Interviewer: The target is D-alanyl carrier protein: MKEKVLEIFIEVTGNDEISEDLDLNLFDAGLLDSLAIIEVLLQLEEKLGIKLQPTDLEREDMSTVNKLTAFLENRK

The starting antibody Fv, numbered sequentially along each chain, is: VH: EVQLVQSGAEVKKPGSSVKVSCKASGYSFSLHLFSWVRQAPGQGLEWMGEIFRFLGFLYYAQKFQGRVTITADESTSTAYMELSSLRSEDTAVYYCARLLPSTRAADYWGQGTLVTVSS VL: NFMLTQPHSVSESPGKTVTISCTRSSGSIGSNPVQWYQQRPGSAPTTVIYRNSKRPSGVPDRFSGSIDSSSNSASLTISGLKTEDEADYYCQSYDSSVNAVVFGGGTKLTVL

Designer: All structures and binding changes here are computational predictions, not observations.

Interviewer: What does heavy-chain Tyr108Asp with light-chain Arg51Phe do?

Designer: Predicted affinity is much lower than for the starting design, our parent. Tyr108 only grazes target Glu46, while Arg51 hydrogen-bonds to the target's Val12 backbone and rests against Thr13. The variant has no reliable pose, so explanations are inferences: phenylalanine cannot donate that bond, and aspartate may repel Glu46.

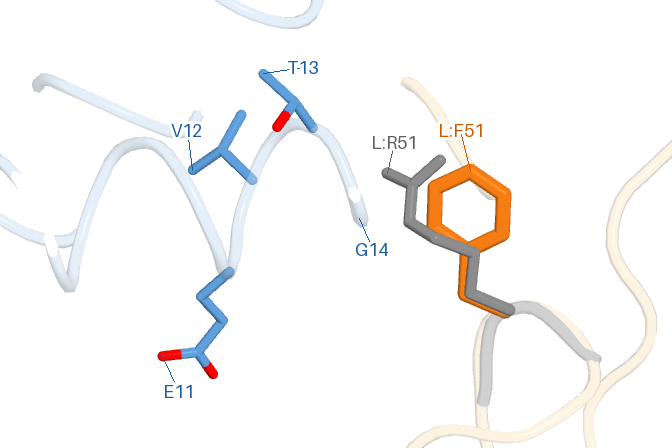
Light-chain Arg51Phe laid onto the parent's pose, with the old side chain gray, the new one orange and target Glu11 through Gly14 blue. The close-ups each come from a single predicted structure, whose polar contacts are dashed; a bond that most other predictions lack is treated as absent in the text.

Interviewer: And heavy-chain His32Gln/Phe54Tyr?

Designer: This variant has higher predicted affinity and becomes the parent. Gln32 settles against target Leu42, which histidine hardly reaches, and Tyr54 keeps the ring's contacts with target Ile38 and Pro54. Heavy-chain Asp107 also no longer sits near the like charge of target Glu46. Either replacement could be responsible.

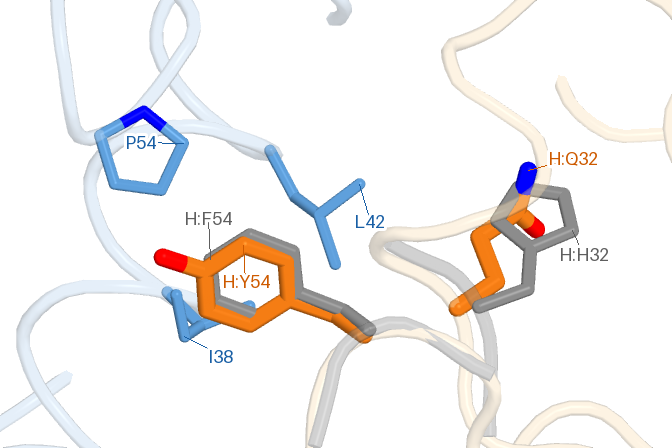
Heavy-chain His32Gln/Phe54Tyr with target Ile38, Leu42 and Pro54.

Interviewer: What about heavy-chain Pro101Ala?

Designer: Modelled affinity is far lower. Proline lies against target Leu35 and Glu39, whereas alanine just brushes Leu35. Neighboring heavy-chain Ser102 loses its backbone hydrogen bond to Glu39, suggesting that the rigid proline also shapes this loop, CDR-H3.

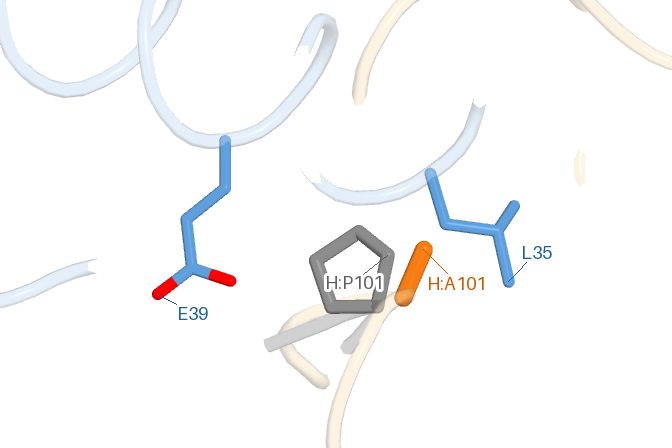
Heavy-chain Pro101Ala with target Leu35 and Glu39.

Interviewer: How does heavy-chain Arg98Lys fare?

Designer: It gives much lower predicted affinity. Arg98 forms a salt bridge with target Glu46, and the lysine variant cannot be placed with confidence. Since the charge is retained, arginine's reach and broad hydrogen-bonding group probably matter.

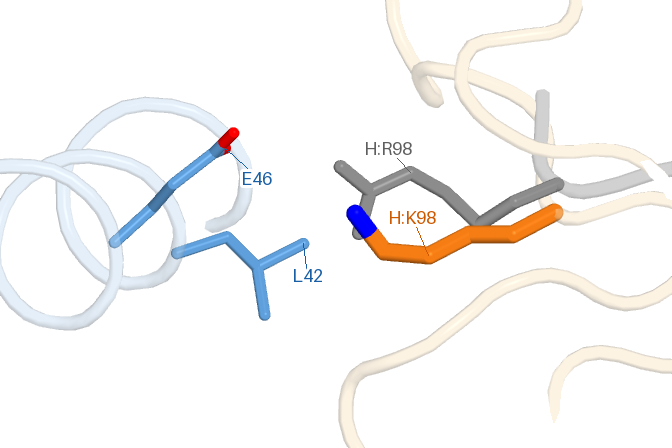
Heavy-chain Arg98Lys with target Leu42 and Glu46.

Interviewer: And heavy-chain Leu31Val/Arg98Leu?

Designer: Computed affinity is again far lower, with no dependable pose. Leucine cannot bridge to target Glu46, and the shorter valine may cover less of Leu31's hydrophobic patch, target Ile38, Leu42 and Pro54. Their separate costs are unknown.

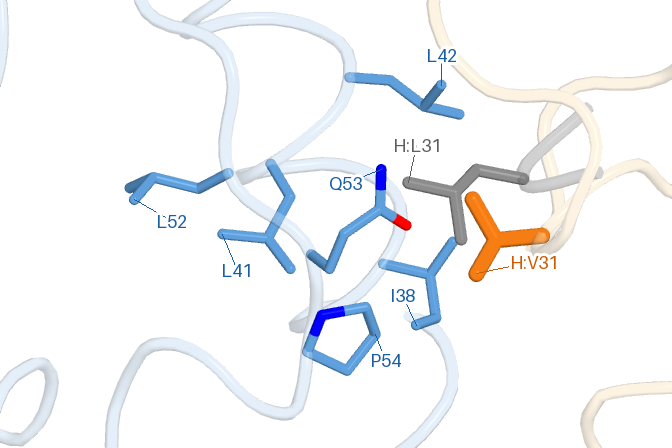
Heavy-chain Leu31Val with target residues including Ile38, Leu42 and Pro54.

Interviewer: What happens with heavy-chain Ser28Ala?

Designer: Predicted affinity is lower. This CDR-H1 serine hydrogen-bonds to target Glu45 through both side chain and backbone, while alanine makes no lasting contact. The hydroxyl probably helps hold the backbone beside the carboxylate.

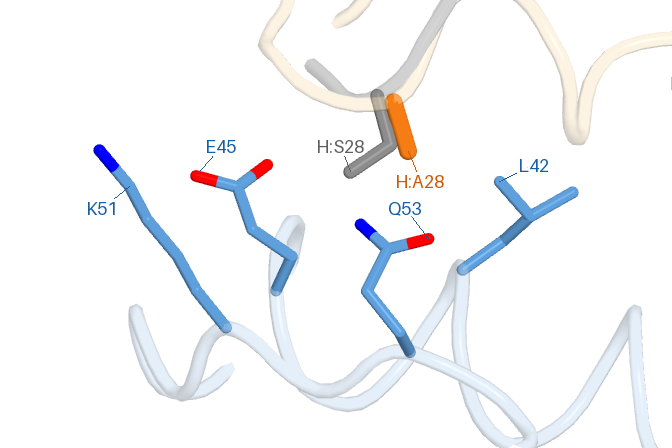
Heavy-chain Ser28Ala with target Leu42, Glu45, Lys51 and Gln53.

Interviewer: What about heavy-chain Phe57Leu/Ser102Val?

Designer: Predicted affinity is higher, and both replacements enter the parent. Val102 gives up serine's side-chain hydrogen bond to target Glu39, keeps the backbone one, and nestles against target Leu35, Ala36 and Glu39. A small nonpolar group plausibly suits that helix surface. Residue 57 only skims Leu35 before and after, but may contribute.

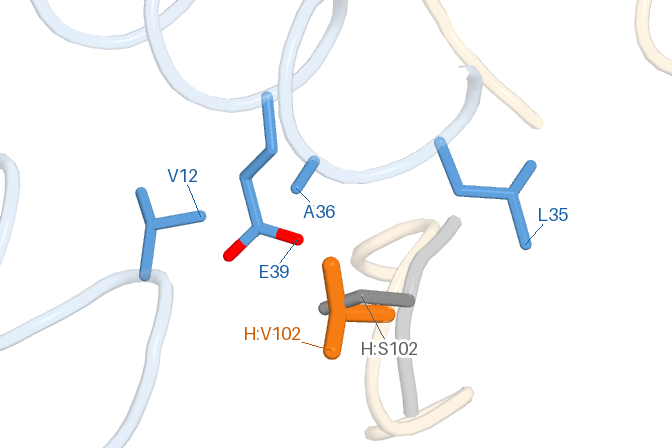
Heavy-chain Ser102Val with target Val12, Leu35, Ala36 and Glu39.

Interviewer: And heavy-chain Tyr54Leu with light-chain Arg51Lys?

Designer: The pair lowers modelled affinity. Leu54 still meets target Ile38 and Pro54. Lys51 keeps the bond to the target's Glu11 backbone and adds a salt bridge with that residue, but loses arginine's Val12 backbone bond and Gly14 contact. The cost could lie there or in the missing ring.

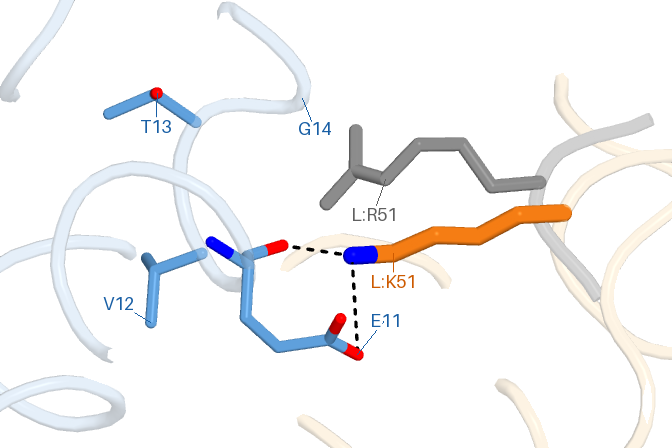
Light-chain Arg51Lys with target Glu11 through Gly14.

Interviewer: How does light-chain Pro33Asp/Val101Ile do?

Designer: Its predicted affinity is much lower. Neither position holds a contact with the target before or after, so direct contacts don't explain it. Altered loop shape is one possibility.

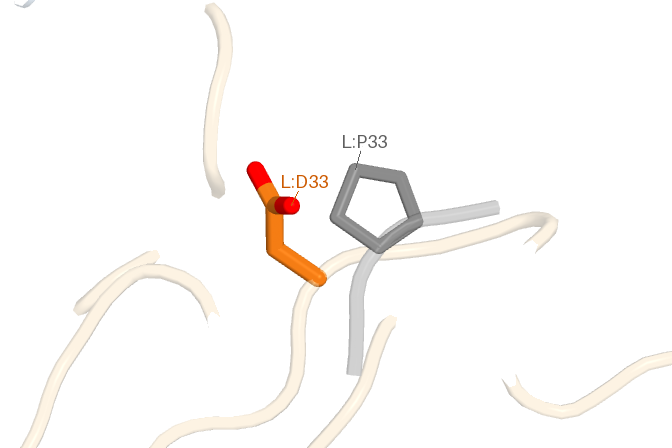
Light-chain Pro33Asp, with no target residue close enough to draw.

Interviewer: And heavy-chain Phe52Tyr/Leu55Ile?

Designer: Computed affinity comes out far lower. Tyr52 touches target Leu35 and Ile38 as phenylalanine does, while Ile55 loses leucine's faint contact with target Ser34 and Leu35. A hydroxyl may be unwelcome beside this nonpolar surface, or isoleucine's branching may disturb CDR-H2.

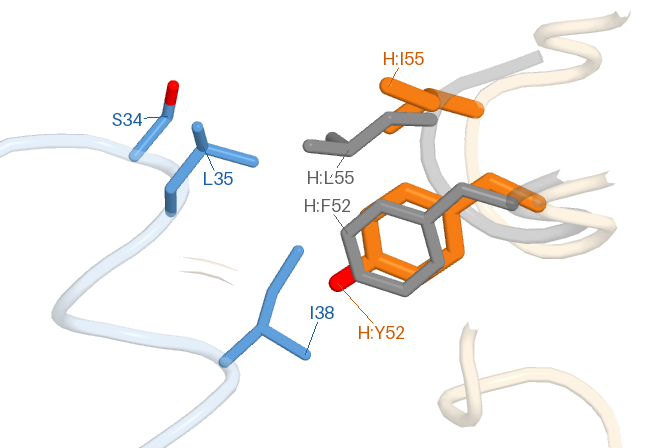
Heavy-chain Phe52Tyr/Leu55Ile with target Ser34, Leu35 and Ile38.

Interviewer: What comes of heavy-chain Gln32Tyr/Val102Ile?

Designer: Much lower predicted affinity. Both keep their target partners: Leu42 for Tyr32, and Leu35, Ala36 and Glu39 for Ile102. However, heavy-chain Ser28 loses its backbone bond to target Glu45, and heavy-chain Asp107 again nears target Glu46. The extra bulk may shift the whole fit.

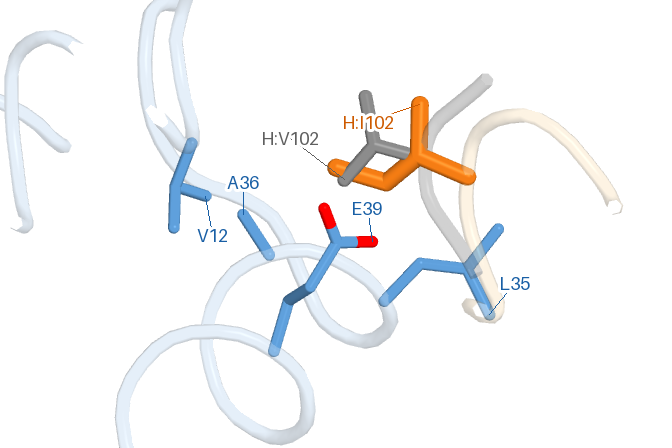
Heavy-chain Val102Ile with target Val12, Leu35, Ala36 and Glu39.

Interviewer: What about light-chain Tyr50Asp/Arg51Gly?

Designer: Affinity is predicted to be far lower. In the parent, Tyr50 leans on and hydrogen-bonds to target Glu11, while Arg51 bonds to the target's Glu11 and Val12 backbones and touches Gly14. All of that disappears, and aspartate may also repel Glu11.

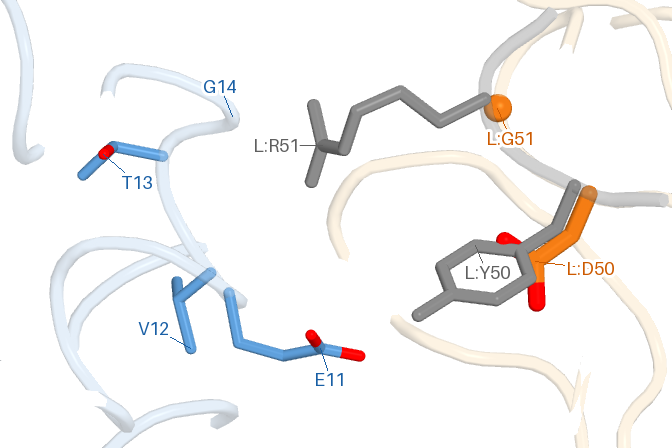
Light-chain Tyr50Asp/Arg51Gly with target Glu11 through Gly14.

Interviewer: And heavy-chain Asp107Gln with light-chain Val98Ile?

Designer: Modelled affinity is lower. Neither original residue steadily touches the target; Gln107 grazes target Glu46, and Ile98 stays clear. Target Leu42 trades heavy-chain Gln32 for heavy-chain Leu31 and Pro101, but these contacts offer no clear explanation.

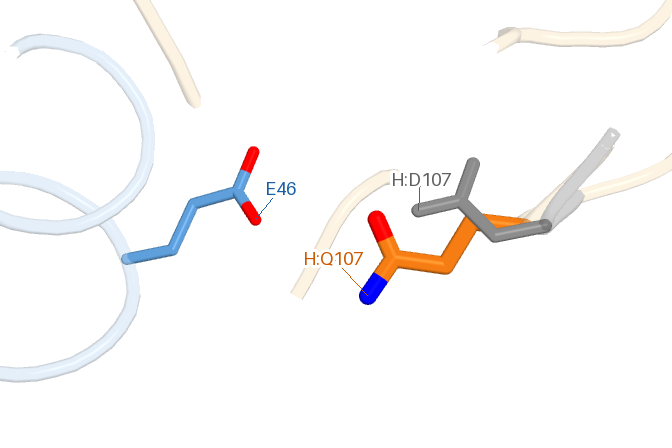
Heavy-chain Asp107Gln with target Glu46.

Interviewer: What does heavy-chain Leu57Val do?

Designer: Predicted affinity is essentially unchanged, so the parent stays. Valine loses leucine's glancing contact with target Leu35, which apparently contributes little.

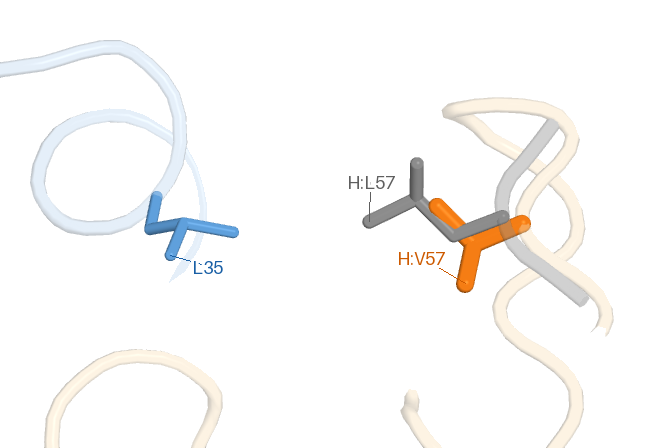
Heavy-chain Leu57Val with target Leu35.

Interviewer: And heavy-chain Leu57Ile?

Designer: Computed affinity is about level, and Leu57 remains. Isoleucine also misses target Leu35. Heavy-chain Gln32 leaves target Leu42 too, suggesting that this contact is dispensable.

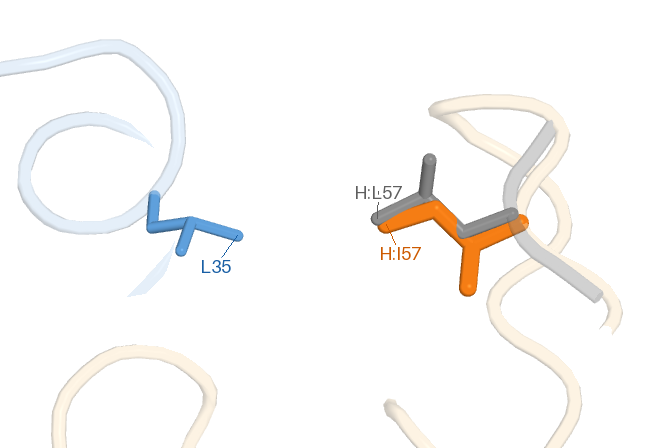
Heavy-chain Leu57Ile with target Leu35.

Interviewer: How does heavy-chain Phe52Leu fare?

Designer: Higher predicted affinity makes this the new parent. Leucine only brushes target Leu35 and Ile38, where the ring sits snugly, and heavy-chain Val102 loses its Leu35 contact. Contacts therefore don't explain the gain; perhaps the smaller side chain relieves crowding.

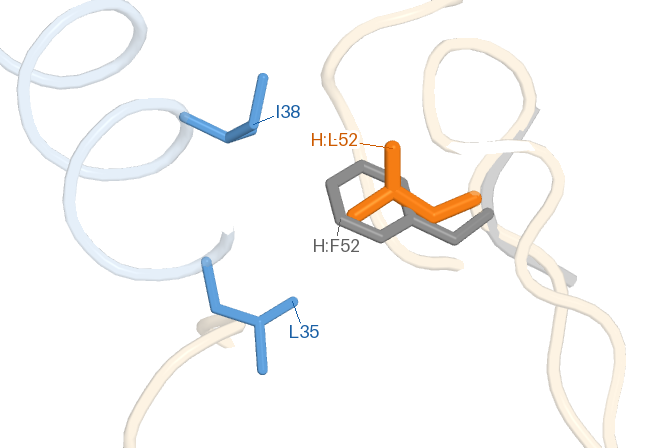
Heavy-chain Phe52Leu with target Leu35 and Ile38.

Interviewer: What about heavy-chain Tyr27Arg/Leu100Asn?

Designer: Modelled affinity is much lower. Arg27 keeps tyrosine's contact with target Glu45 but loses Glu46, and forms no salt bridge. Asn100 stays against target Glu39 and adds a hydrogen bond, yet the backbone bonds from heavy-chain Ser28 to Glu45 and heavy-chain Val102 to Glu39 vanish. Fit seems to outweigh added polarity here.

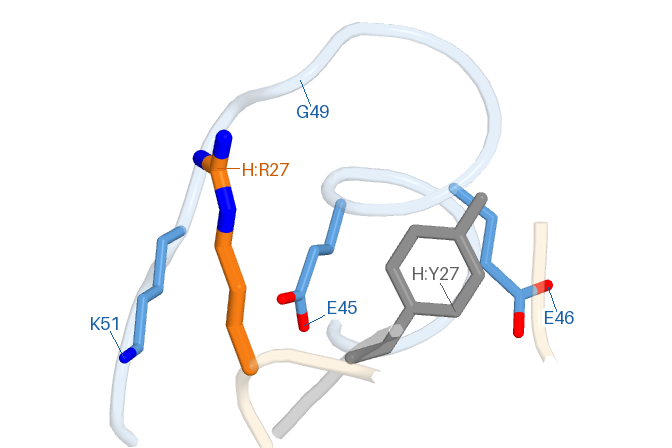
Heavy-chain Tyr27Arg with target Glu45, Glu46, Gly49 and Lys51.

Interviewer: And heavy-chain Leu31Val/Leu52Ile?

Designer: This variant's predicted affinity is far lower. Val31 retains target Leu42 and Pro54, and Ile52 still skims target Leu35, but both lose target Ile38. Side chains that branch near the backbone may reach it poorly, though neither replacement is isolated.

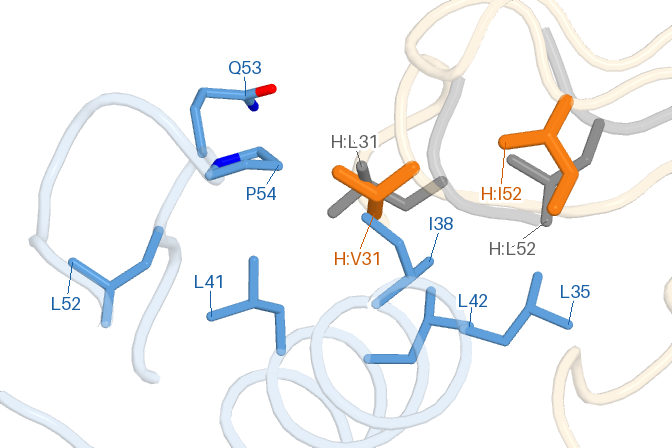
Heavy-chain Leu31Val/Leu52Ile with target residues including Leu35, Ile38, Leu42 and Pro54.

Interviewer: Which design ranks best overall?

Designer: The one carrying heavy-chain His32Gln/Phe52Leu/Phe54Tyr/Phe57Leu/Ser102Val, with much higher predicted affinity than the start: VH: EVQLVQSGAEVKKPGSSVKVSCKASGYSFSLQLFSWVRQAPGQGLEWMGEILRYLGLLYYAQKFQGRVTITADESTSTAYMELSSLRSEDTAVYYCARLLPVTRAADYWGQGTLVTVSS VL: NFMLTQPHSVSESPGKTVTISCTRSSGSIGSNPVQWYQQRPGSAPTTVIYRNSKRPSGVPDRFSGSIDSSSNSASLTISGLKTEDEADYYCQSYDSSVNAVVFGGGTKLTVL

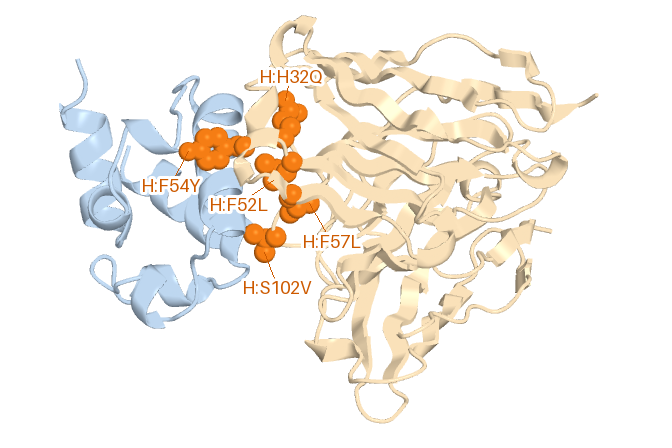
The final complex, with the target pale blue, the binder pale orange and side chains that differ from the start as orange spheres.

Interviewer: What does this target want from a binder?

Designer: The predictions favor nonpolar cover for the target's Leu35, Ala36, Ile38, Leu42 and Pro54. The heavy chain supplies it with leucines at 31 and 55, an aromatic ring at 54, proline at 101 and compact valine at 102. Leucine is preferred to phenylalanine at 52, while 57 accepts leucine, valine or isoleucine.

They also favor precise partners for the target's glutamates: heavy-chain Arg98 for Glu46, Ser28 for Glu45 and the Val102 backbone for Glu39, with Tyr27 and Leu100 packed alongside. Light-chain Tyr50 and Arg51 provide hydrogen bonds around target Glu11 and Val12.

The clearest things to avoid are heavy-chain lysine at 98 and alanine at 28 or 101. Paired replacements also argue, less directly, against extra bulk at heavy-chain 32 and 102, valine at heavy-chain 31, and giving up light-chain Arg51.